Interviewer: The starting design is a 64-residue minibinder: MLKTEEEARKFGEKLKEQAIKEKGYSSEIEVEVHKEPDYYVAVLWDKEADGMIFKAVNPNSTLR

Its target is a bacterial MmcQ/YjbR family DNA-binding protein: MERAAEPAERFRRLCLALPEAYEQETWGSATYRVRGRIFAMQGGEARAVTVTCKSPPGVRDAMVQEDPGRFYVPPYVGPKGWIGVRLSSAVDWAELADLIEWSYRATAPKRVAARLDGAGR

In silico complex, binder last:
């Protein structure tokens, strides 16, 4: 039971693997930032951990419609284009990594994000 | 619970002042008030961070 935090730790590692990404706790919630801007957040309750990040236009609504058990429109940040992902259900980690990367690329300065394209991929 | 839009806005503005003066945030924080069925929520949005940094659903909410 107390090992339910393992998916959250994997999410954390995915975020921190991105160039210059860092974690900053902000009033009890983990935020993941690049150059001061937030590209992902951890939220939810102790037994129902969620994560949020920015989503490509149109993608969030399609994913929520097709799989509301895994995806949702987060309150307050949803109108700004963010998608919520429930980590308490089965997680497609490749899919989540793609969502995180898109949010990161939409957030980081272009020169910083370009390091994903040139430095060992 | 924050029962009116005015209460939520006043509380959100107080939290914004605290964030700036006590936690070193910039003055680019916006207070957004959102209506729920039976209460209001104050959200602090940091424009420089391009993200929500806090939400408050009752007057006992704190910036810790």
């Amino acid at each position: 039971m107390e090992r339910a935090a393992e998916p959250a730790e994997r999410f954390r590692r995915l975020c921190l693997a991105l160039p210059e990404a860092y974690e900053q706790e902000t009033w009890g919630s983990a935020t993941y930032r690049v150059r001061g801007r937030i590209f992902a957040m951890q939220g939810g309750e102790a037994r129902a951990v969620t994560v949020t990040c920015k989503s490509p236009p149109g993608v969030r609504d399609a994913m929520v419609q097709e799989d509301p058990g895994r995806f949702y429109v987060p309150p307050y940040v949803g109108p700004k284009g963010w998608i919520g992902v429930r980590l308490s259900s089965a997680v497609d980690w490749a899919e989540l990594a793609d969502l995180i990367e898109w949010s990161y690329r939409a957030t980081a300065p272009k020169r910083v994000a370009a390091r994903l394209d040139g430095a060992g991929r | 619970m924050l029962k009116t839009e005015e209460e939520a806005r006043k509380f959100g503005e107080k939290l914004k002042e605290q964030a700036i003066k006590e936690k070193g945030y910039s003055s680019e924080i916006e207070v957004e008030v959102h209506k729920e069925p039976d209460y209001y929520v104050a959200v602090l949005w940091d424009k420089e961070a391009d993200g929500m940094i806090f939400k408050a659903v009752n007057p006992n909410s704190t910036l810790r």

How does the binder sit?

Designer: Binder Ala19, Lys23, Tyr25, Ile53, Phe54 and Leu63 gather around target Trp27, a loop residue. The binder's strands cover target Tyr76 and Val77 and form salt bridges with target Lys54 and Lys80, while binder Ala49 makes a backbone hydrogen bond with target Ile38. Structures and outcomes alike are computed, so every verdict is a prediction rather than a measurement.

Interviewer: Each round mutates the best binder so far, the parent sequence. First come Glu32 to Arg and Asp50 to Arg, at the salt bridges to target Lys80 and Lys54. Would this variant bind less well?

Designer: Yes, it is predicted to bind less well, and no reliable pose emerges. Placing positive charges opposite two lysines probably turns attraction into repulsion.

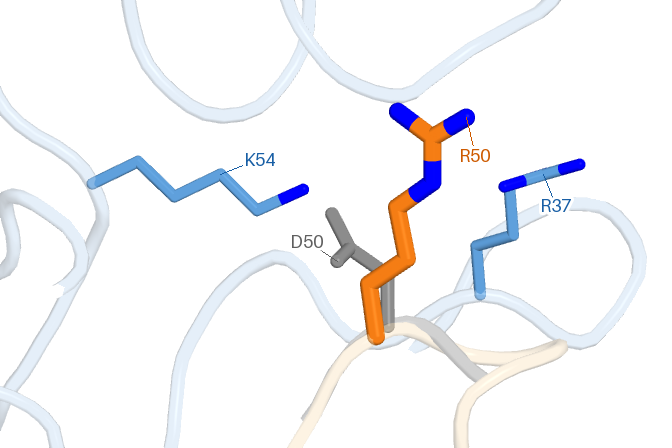
Asp50 to Arg, overlaid on the parent's pose near target Arg37 and Lys54, with the old side chain gray, the new one orange and target residues blue. Throughout, dashed lines are the polar contacts of just the one model drawn; the description keeps to bonds found in a majority of the models.

Interviewer: Glu32 to Arg returns with Glu36 to Gln and Phe54 to Tyr. Glu36 hydrogen-bonds to target Tyr76, and Phe54 lies against target Trp27. Do these disrupt association?

Designer: Yes, modelled association is disrupted, and the binder's placement is uncertain. Losing two negative charges could matter, as could adding a hydroxyl beside the tryptophan.

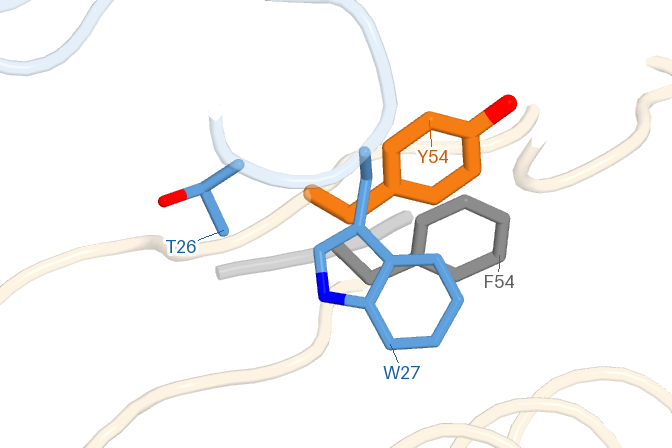
Phe54 to Tyr, with target Thr26 and Trp27.

Interviewer: Are His34 to Tyr, Glu48 to Ile and Gly51 to Ala likely to be harmful? His34 rests on target Tyr76, Glu48 grazes target Gly36 and Arg37, and Gly51 just reaches target Ile38.

Designer: No, they are predicted to help, and all three enter the parent sequence. Ala51 fits against target Ile38 and Trp82, while Tyr34 and Ile48 keep their predecessors' contacts. Binder Leu44 now meets target Trp27, and binder Glu32 loses its salt bridge. The new methyl plausibly fills a small hydrophobic gap, though its contribution isn't isolated.

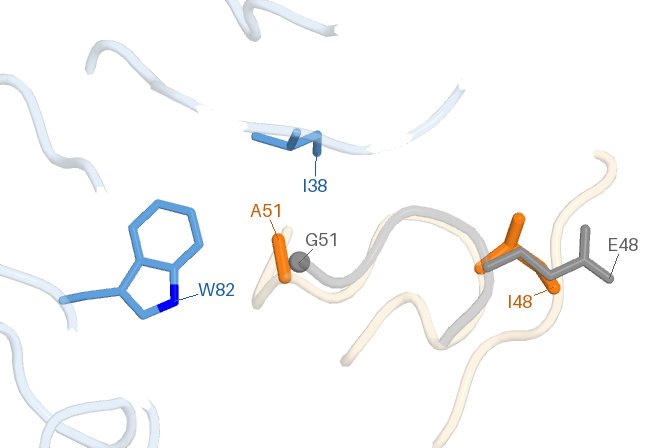
Gly51 to Ala and Glu48 to Ile, with target Ile38 and Trp82.

Interviewer: Would Ala51 to Lys, at that same spot, and Leu63 to Ile, at a contact with target Trp27, raise or lower binding?

Designer: Lower it sharply, the prediction says, with no dependable pose. A long, charged lysine probably cannot fit where a methyl sits between hydrophobic side chains, although Ile63 may also cost something.

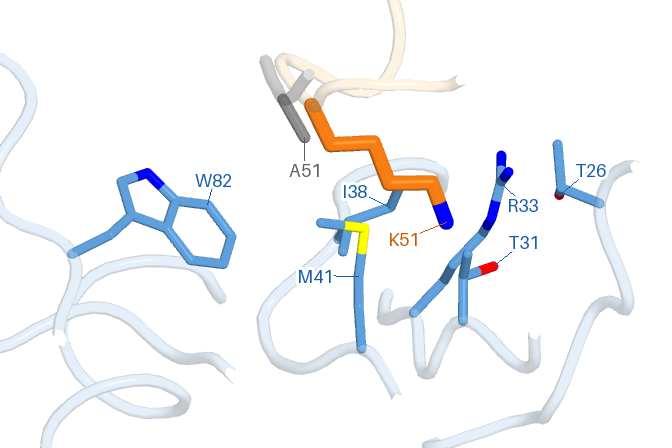
Ala51 to Lys, overlaid on the parent's pose, with target Thr26, Thr31, Arg33, Ile38, Met41 and Trp82.

Interviewer: Glu36 to Lys replaces the hydrogen-bond partner of target Tyr76, and Ile48 to Glu alters the light contact with target Gly36 and Arg37. Do they reduce binding?

Designer: Yes, predicted binding falls steeply, and the pose is unresolved. Glu48 is compatible with the starting interface, so I suspect Lys36, which cannot accept a hydrogen bond as a carboxylate does.

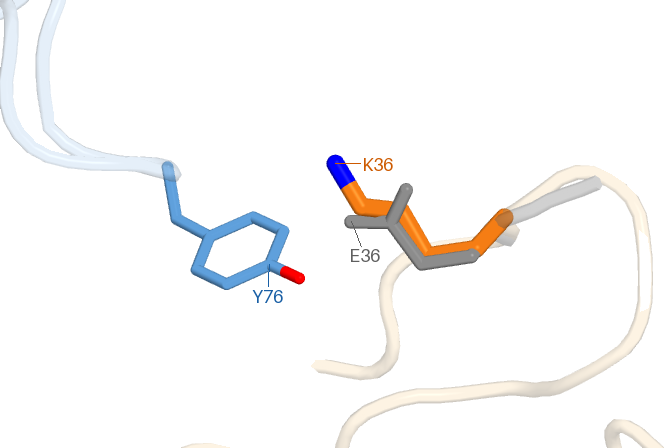
Glu36 to Lys, overlaid on the parent's pose, with target Tyr76.

Interviewer: Ala19 touches target Trp27, and Tyr34 touches target Tyr76. What would you anticipate from Ala19 to Met with Tyr34 to Trp?

Designer: Essentially no change in predicted binding, so the parent sequence stays. The binder sits differently, with Trp34 against target Tyr76 and Val77 and Met19 lacking a steady contact. A gain may offset a loss, but the altered pose makes that hard to judge.

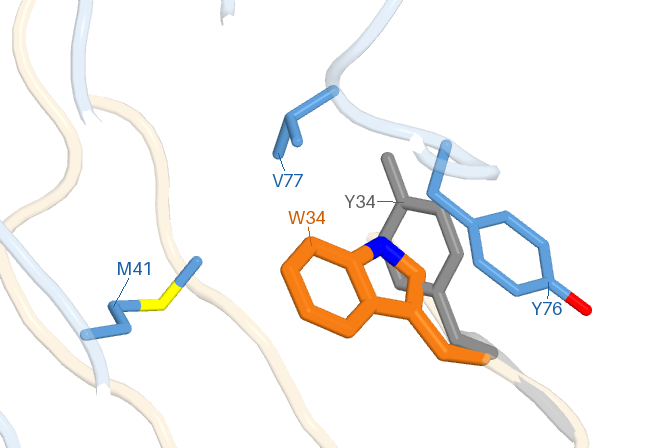
Tyr34 to Trp, with the parent overlaid on the variant's pose, near target Met41, Tyr76 and Val77.

Interviewer: Take Lys10 to Ala, Tyr39 to His and Trp45 to Phe. Only Trp45 has steady contacts, with target Val77 and Lys80. Would this bind less well?

Designer: Yes, less well in the prediction, which offers no trustworthy pose. Phenylalanine may cover the valine and the lysine's hydrocarbon stem less fully than tryptophan does.

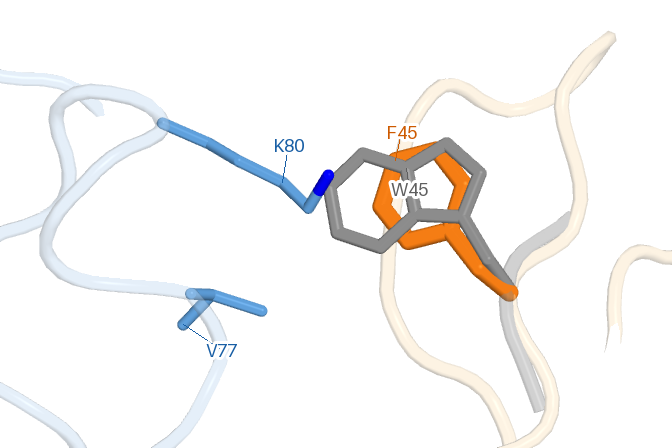
Trp45 to Phe, with target Val77 and Lys80.

Interviewer: Now Trp45 to Phe accompanies Glu28 to Asp and Val57 to Ala, two loop positions without steady target contacts. Is association disrupted?

Designer: Yes, computed association suffers badly, again without a clear placement. Suspicion grows around the smaller ring they share, but the contacts don't explain why this drop is larger.

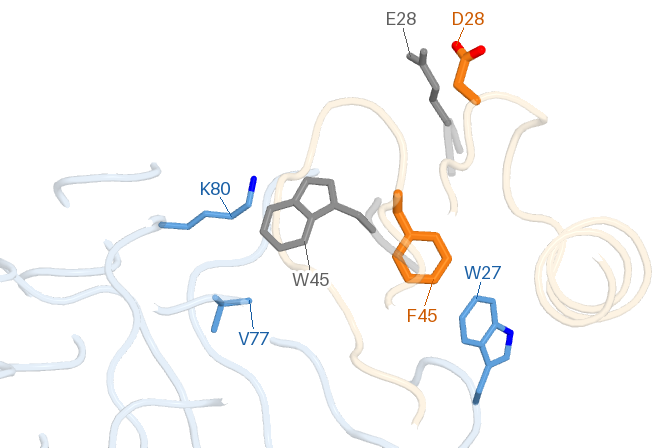
Trp45 to Phe and Glu28 to Asp, overlaid on the parent's pose, with target Trp27, Val77 and Lys80.

Interviewer: Ala19 and Phe54 both lie against target Trp27. Are Ala19 to Arg and Phe54 to Asn likely to be harmful?

Designer: Yes, they are predicted to be very harmful. The pose is too uncertain to read, but adding a bulky charge and removing an aromatic ring probably spoils the tryptophan's hydrophobic surroundings.

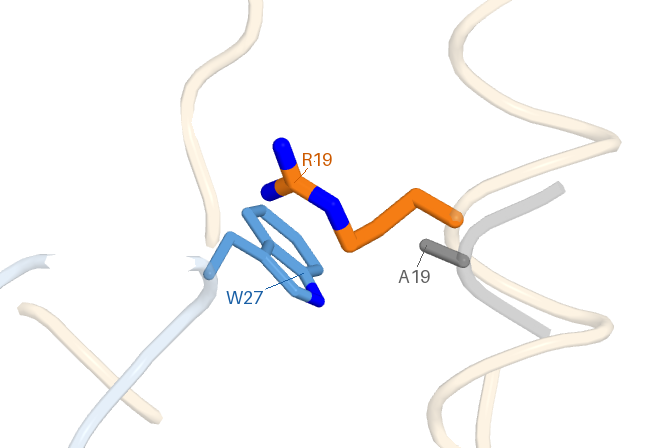
Ala19 to Arg, overlaid on the parent's pose, with target Trp27.

Interviewer: Consider Tyr34 to Leu, Ile48 to Trp and Arg64 to Met. Tyr34 contacts target Tyr76, Ile48 brushes target Gly36 and Arg37, and Arg64 leans on target Trp27. Would binding rise or fall?

Designer: It is expected to fall a long way, with no convincing pose. The lost ring at 34, crowding at 48 or an altered contact at 64 could each contribute.

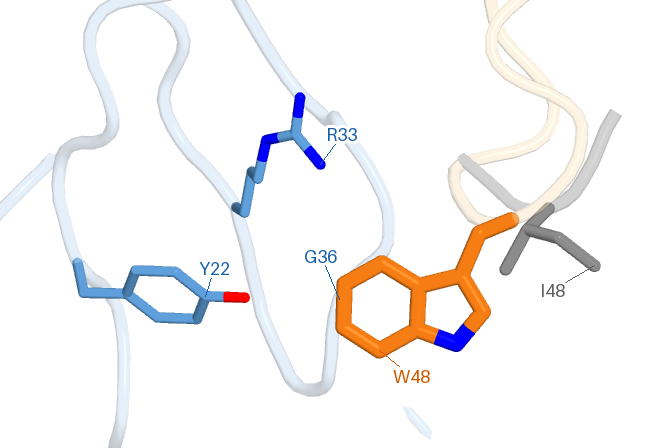
Ile48 to Trp, with target Tyr22, Arg33 and Gly36.

Interviewer: Do Ser26 to Lys and Val57 to Ala reduce binding? Neither loop residue touches the target consistently.

Designer: No, predicted binding increases greatly, and both join the parent sequence. Neither new side chain makes a steady contact either. Binder Tyr25 loses a contact with target Thr26, and binder Trp45 loses its contact with target Val77, so the contacts don't explain the gain. An indirect effect on loop shape is possible.

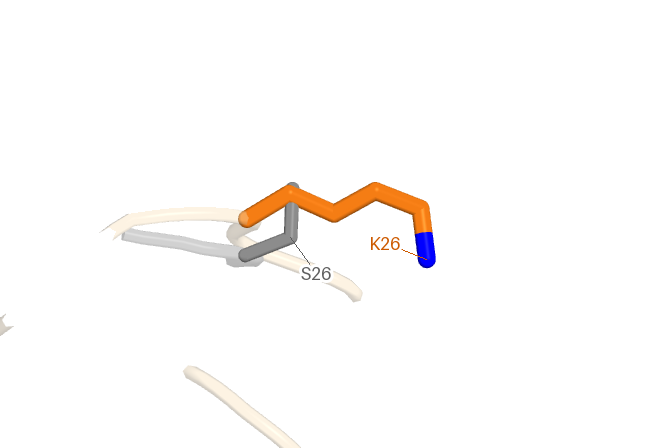
Ser26 to Lys, with no target residue close enough to draw.

Interviewer: What would you anticipate from Val41 to Ala, Phe54 to Tyr and Arg64 to Tyr? Val41 meets target Tyr76, and the other two meet target Trp27.

Designer: A large predicted decline. Ala41 and Tyr54 keep those partners, but Tyr64 has no steady contact. Binder Glu36 and Met52 gain packing against target Tyr76, and binder Trp45 regains target Val77. Those additions may fail to make up for a smaller side chain at 41 and poorer enclosure of target Trp27.

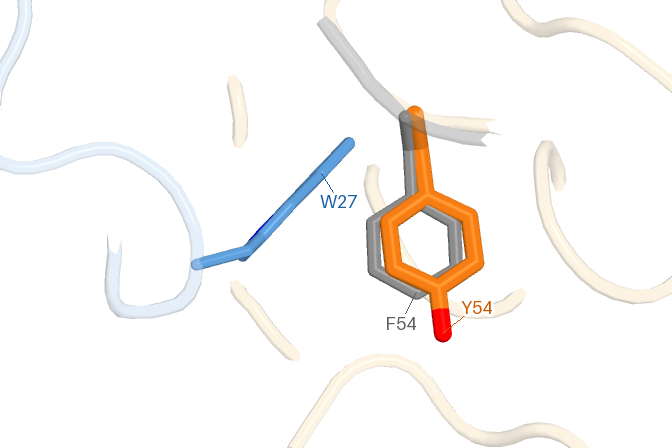
Phe54 to Tyr, with target Trp27.

Interviewer: Next are Glu28 to Asp, Tyr34 to Phe and Leu63 to Ile. Glu28 has no steady partner, while Tyr34 touches target Tyr76 and Leu63 target Trp27. Would this bind less well?

Designer: Yes, modelled binding is weaker, though the contacts at those positions are unchanged. Binder Lys23 leaves target Trp27 as binder Ile29 reaches it, and binder Tyr25 and Trp45 regain target Thr26 and Val77, respectively. The missing hydroxyl or different branching may subtly worsen the fit, but no clear cause appears.

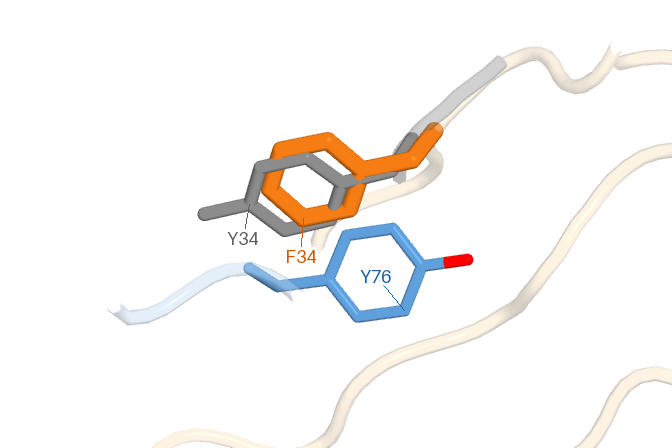
Tyr34 to Phe, with target Tyr76.

Interviewer: In the parent sequence, Trp45 rests on target Lys80 and Arg64 on target Trp27. Do Trp45 to Phe and Arg64 to Glu disrupt association?

Designer: Yes, severely in the prediction, leaving the pose in doubt. Both replacements offer less surface for packing. Each variant with Phe45 fares worse, which suggests the larger ring matters, though it never changes alone.

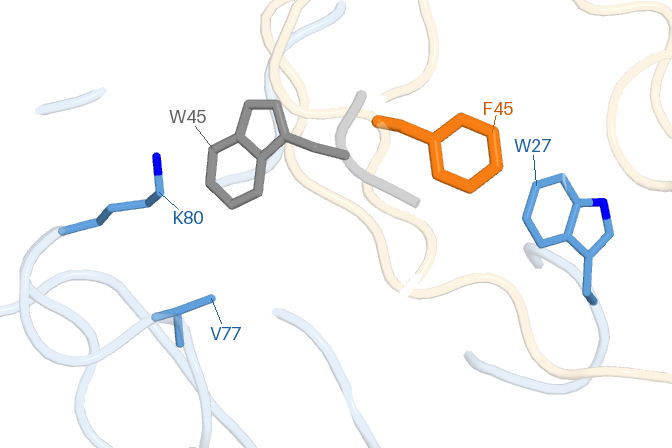
Trp45 to Phe, overlaid on the parent's pose, with target Trp27, Val77 and Lys80.

Interviewer: Are Glu36 to Arg and Phe54 to Met likely to be harmful, given Glu36's hydrogen bond to target Tyr76 and Phe54's contact with target Trp27?

Designer: Yes, they are predicted to hurt. Arg36 only skims target Tyr76, while Met54 still touches target Trp27. Binder Glu32 recovers its salt bridge with target Lys80, and binder Met52 meets target Tyr76. Losing the hydrogen bond, the aromatic ring or both probably outweighs those gains.

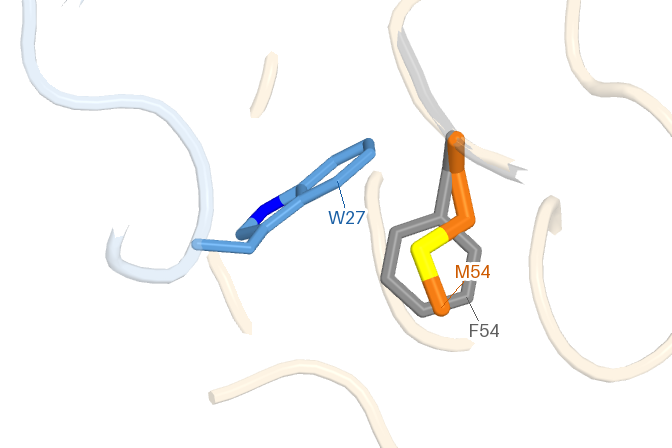
Phe54 to Met, with target Trp27.

Interviewer: Would Leu44 to Ala, Ile48 to Val and Lys55 to Gln raise or lower binding? Leu44 contacts target Trp27, Ile48 grazes target Gly36 and Arg37, and Lys55 lies against target Tyr76.

Designer: Lower it greatly, by the prediction. The binder adopts another pose, in which Gln55 still meets target Tyr76 but Ala44 and Val48 have no steady partners. Trimming those hydrophobic side chains may remove support for the parent's arrangement.

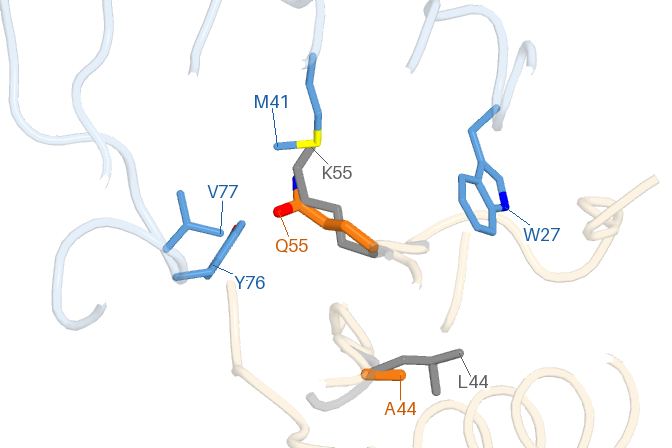
Lys55 to Gln and Leu44 to Ala, with the parent overlaid on the variant's pose, near target Trp27, Met41, Tyr76 and Val77.

Interviewer: Which design comes out best overall?

Designer: The one carrying Ser26 to Lys, His34 to Tyr, Glu48 to Ile, Gly51 to Ala and Val57 to Ala. It has a confidently modelled interface and is predicted to bind far better than the start: MLKTEEEARKFGEKLKEQAIKEKGYKSEIEVEVYKEPDYYVAVLWDKIADAMIFKAANPNSTLR

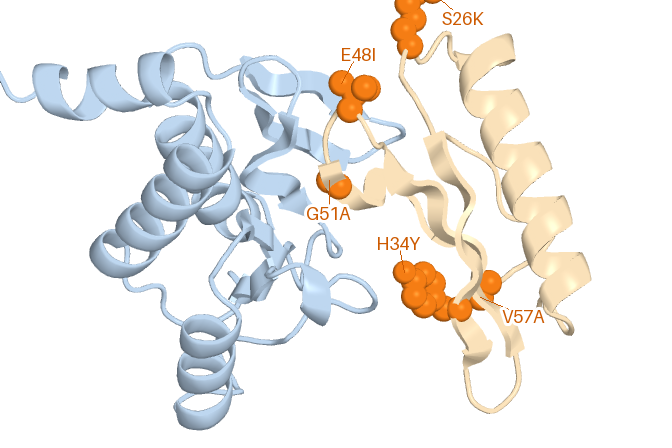
The whole final complex, with the target pale blue, the binder pale orange and side chains that differ from the start as orange spheres.

Interviewer: What does this target want from a binder?

Designer: The predictions favor enclosing two aromatic residues on its loops. Around target Trp27, they favor an aromatic Phe54 and hydrophobic Leu44 and Leu63 on the binder, alongside Ala19, Tyr25, Ile53 and the long side chains of Lys23 and Arg64. At target Tyr76, they favor a hydrogen bond from binder Glu36, tyrosine or perhaps tryptophan at 34, and packing from binder Val41, Val43 and Lys55.

Elsewhere, the favored binder puts a small Ala51 against target Ile38 and Trp82, a broad Trp45 against target Lys80, and an acidic Asp50 opposite target Lys54. It also keeps Lys26 and Ala57 together, though their benefit is unexplained.

The predictions argue against positive charges at binder positions 36, 50 and 51, polar replacements at 54, and smaller side chains at 41, 44 and 45. Because the mutations always come in groups, each of these single-position preferences remains an inference.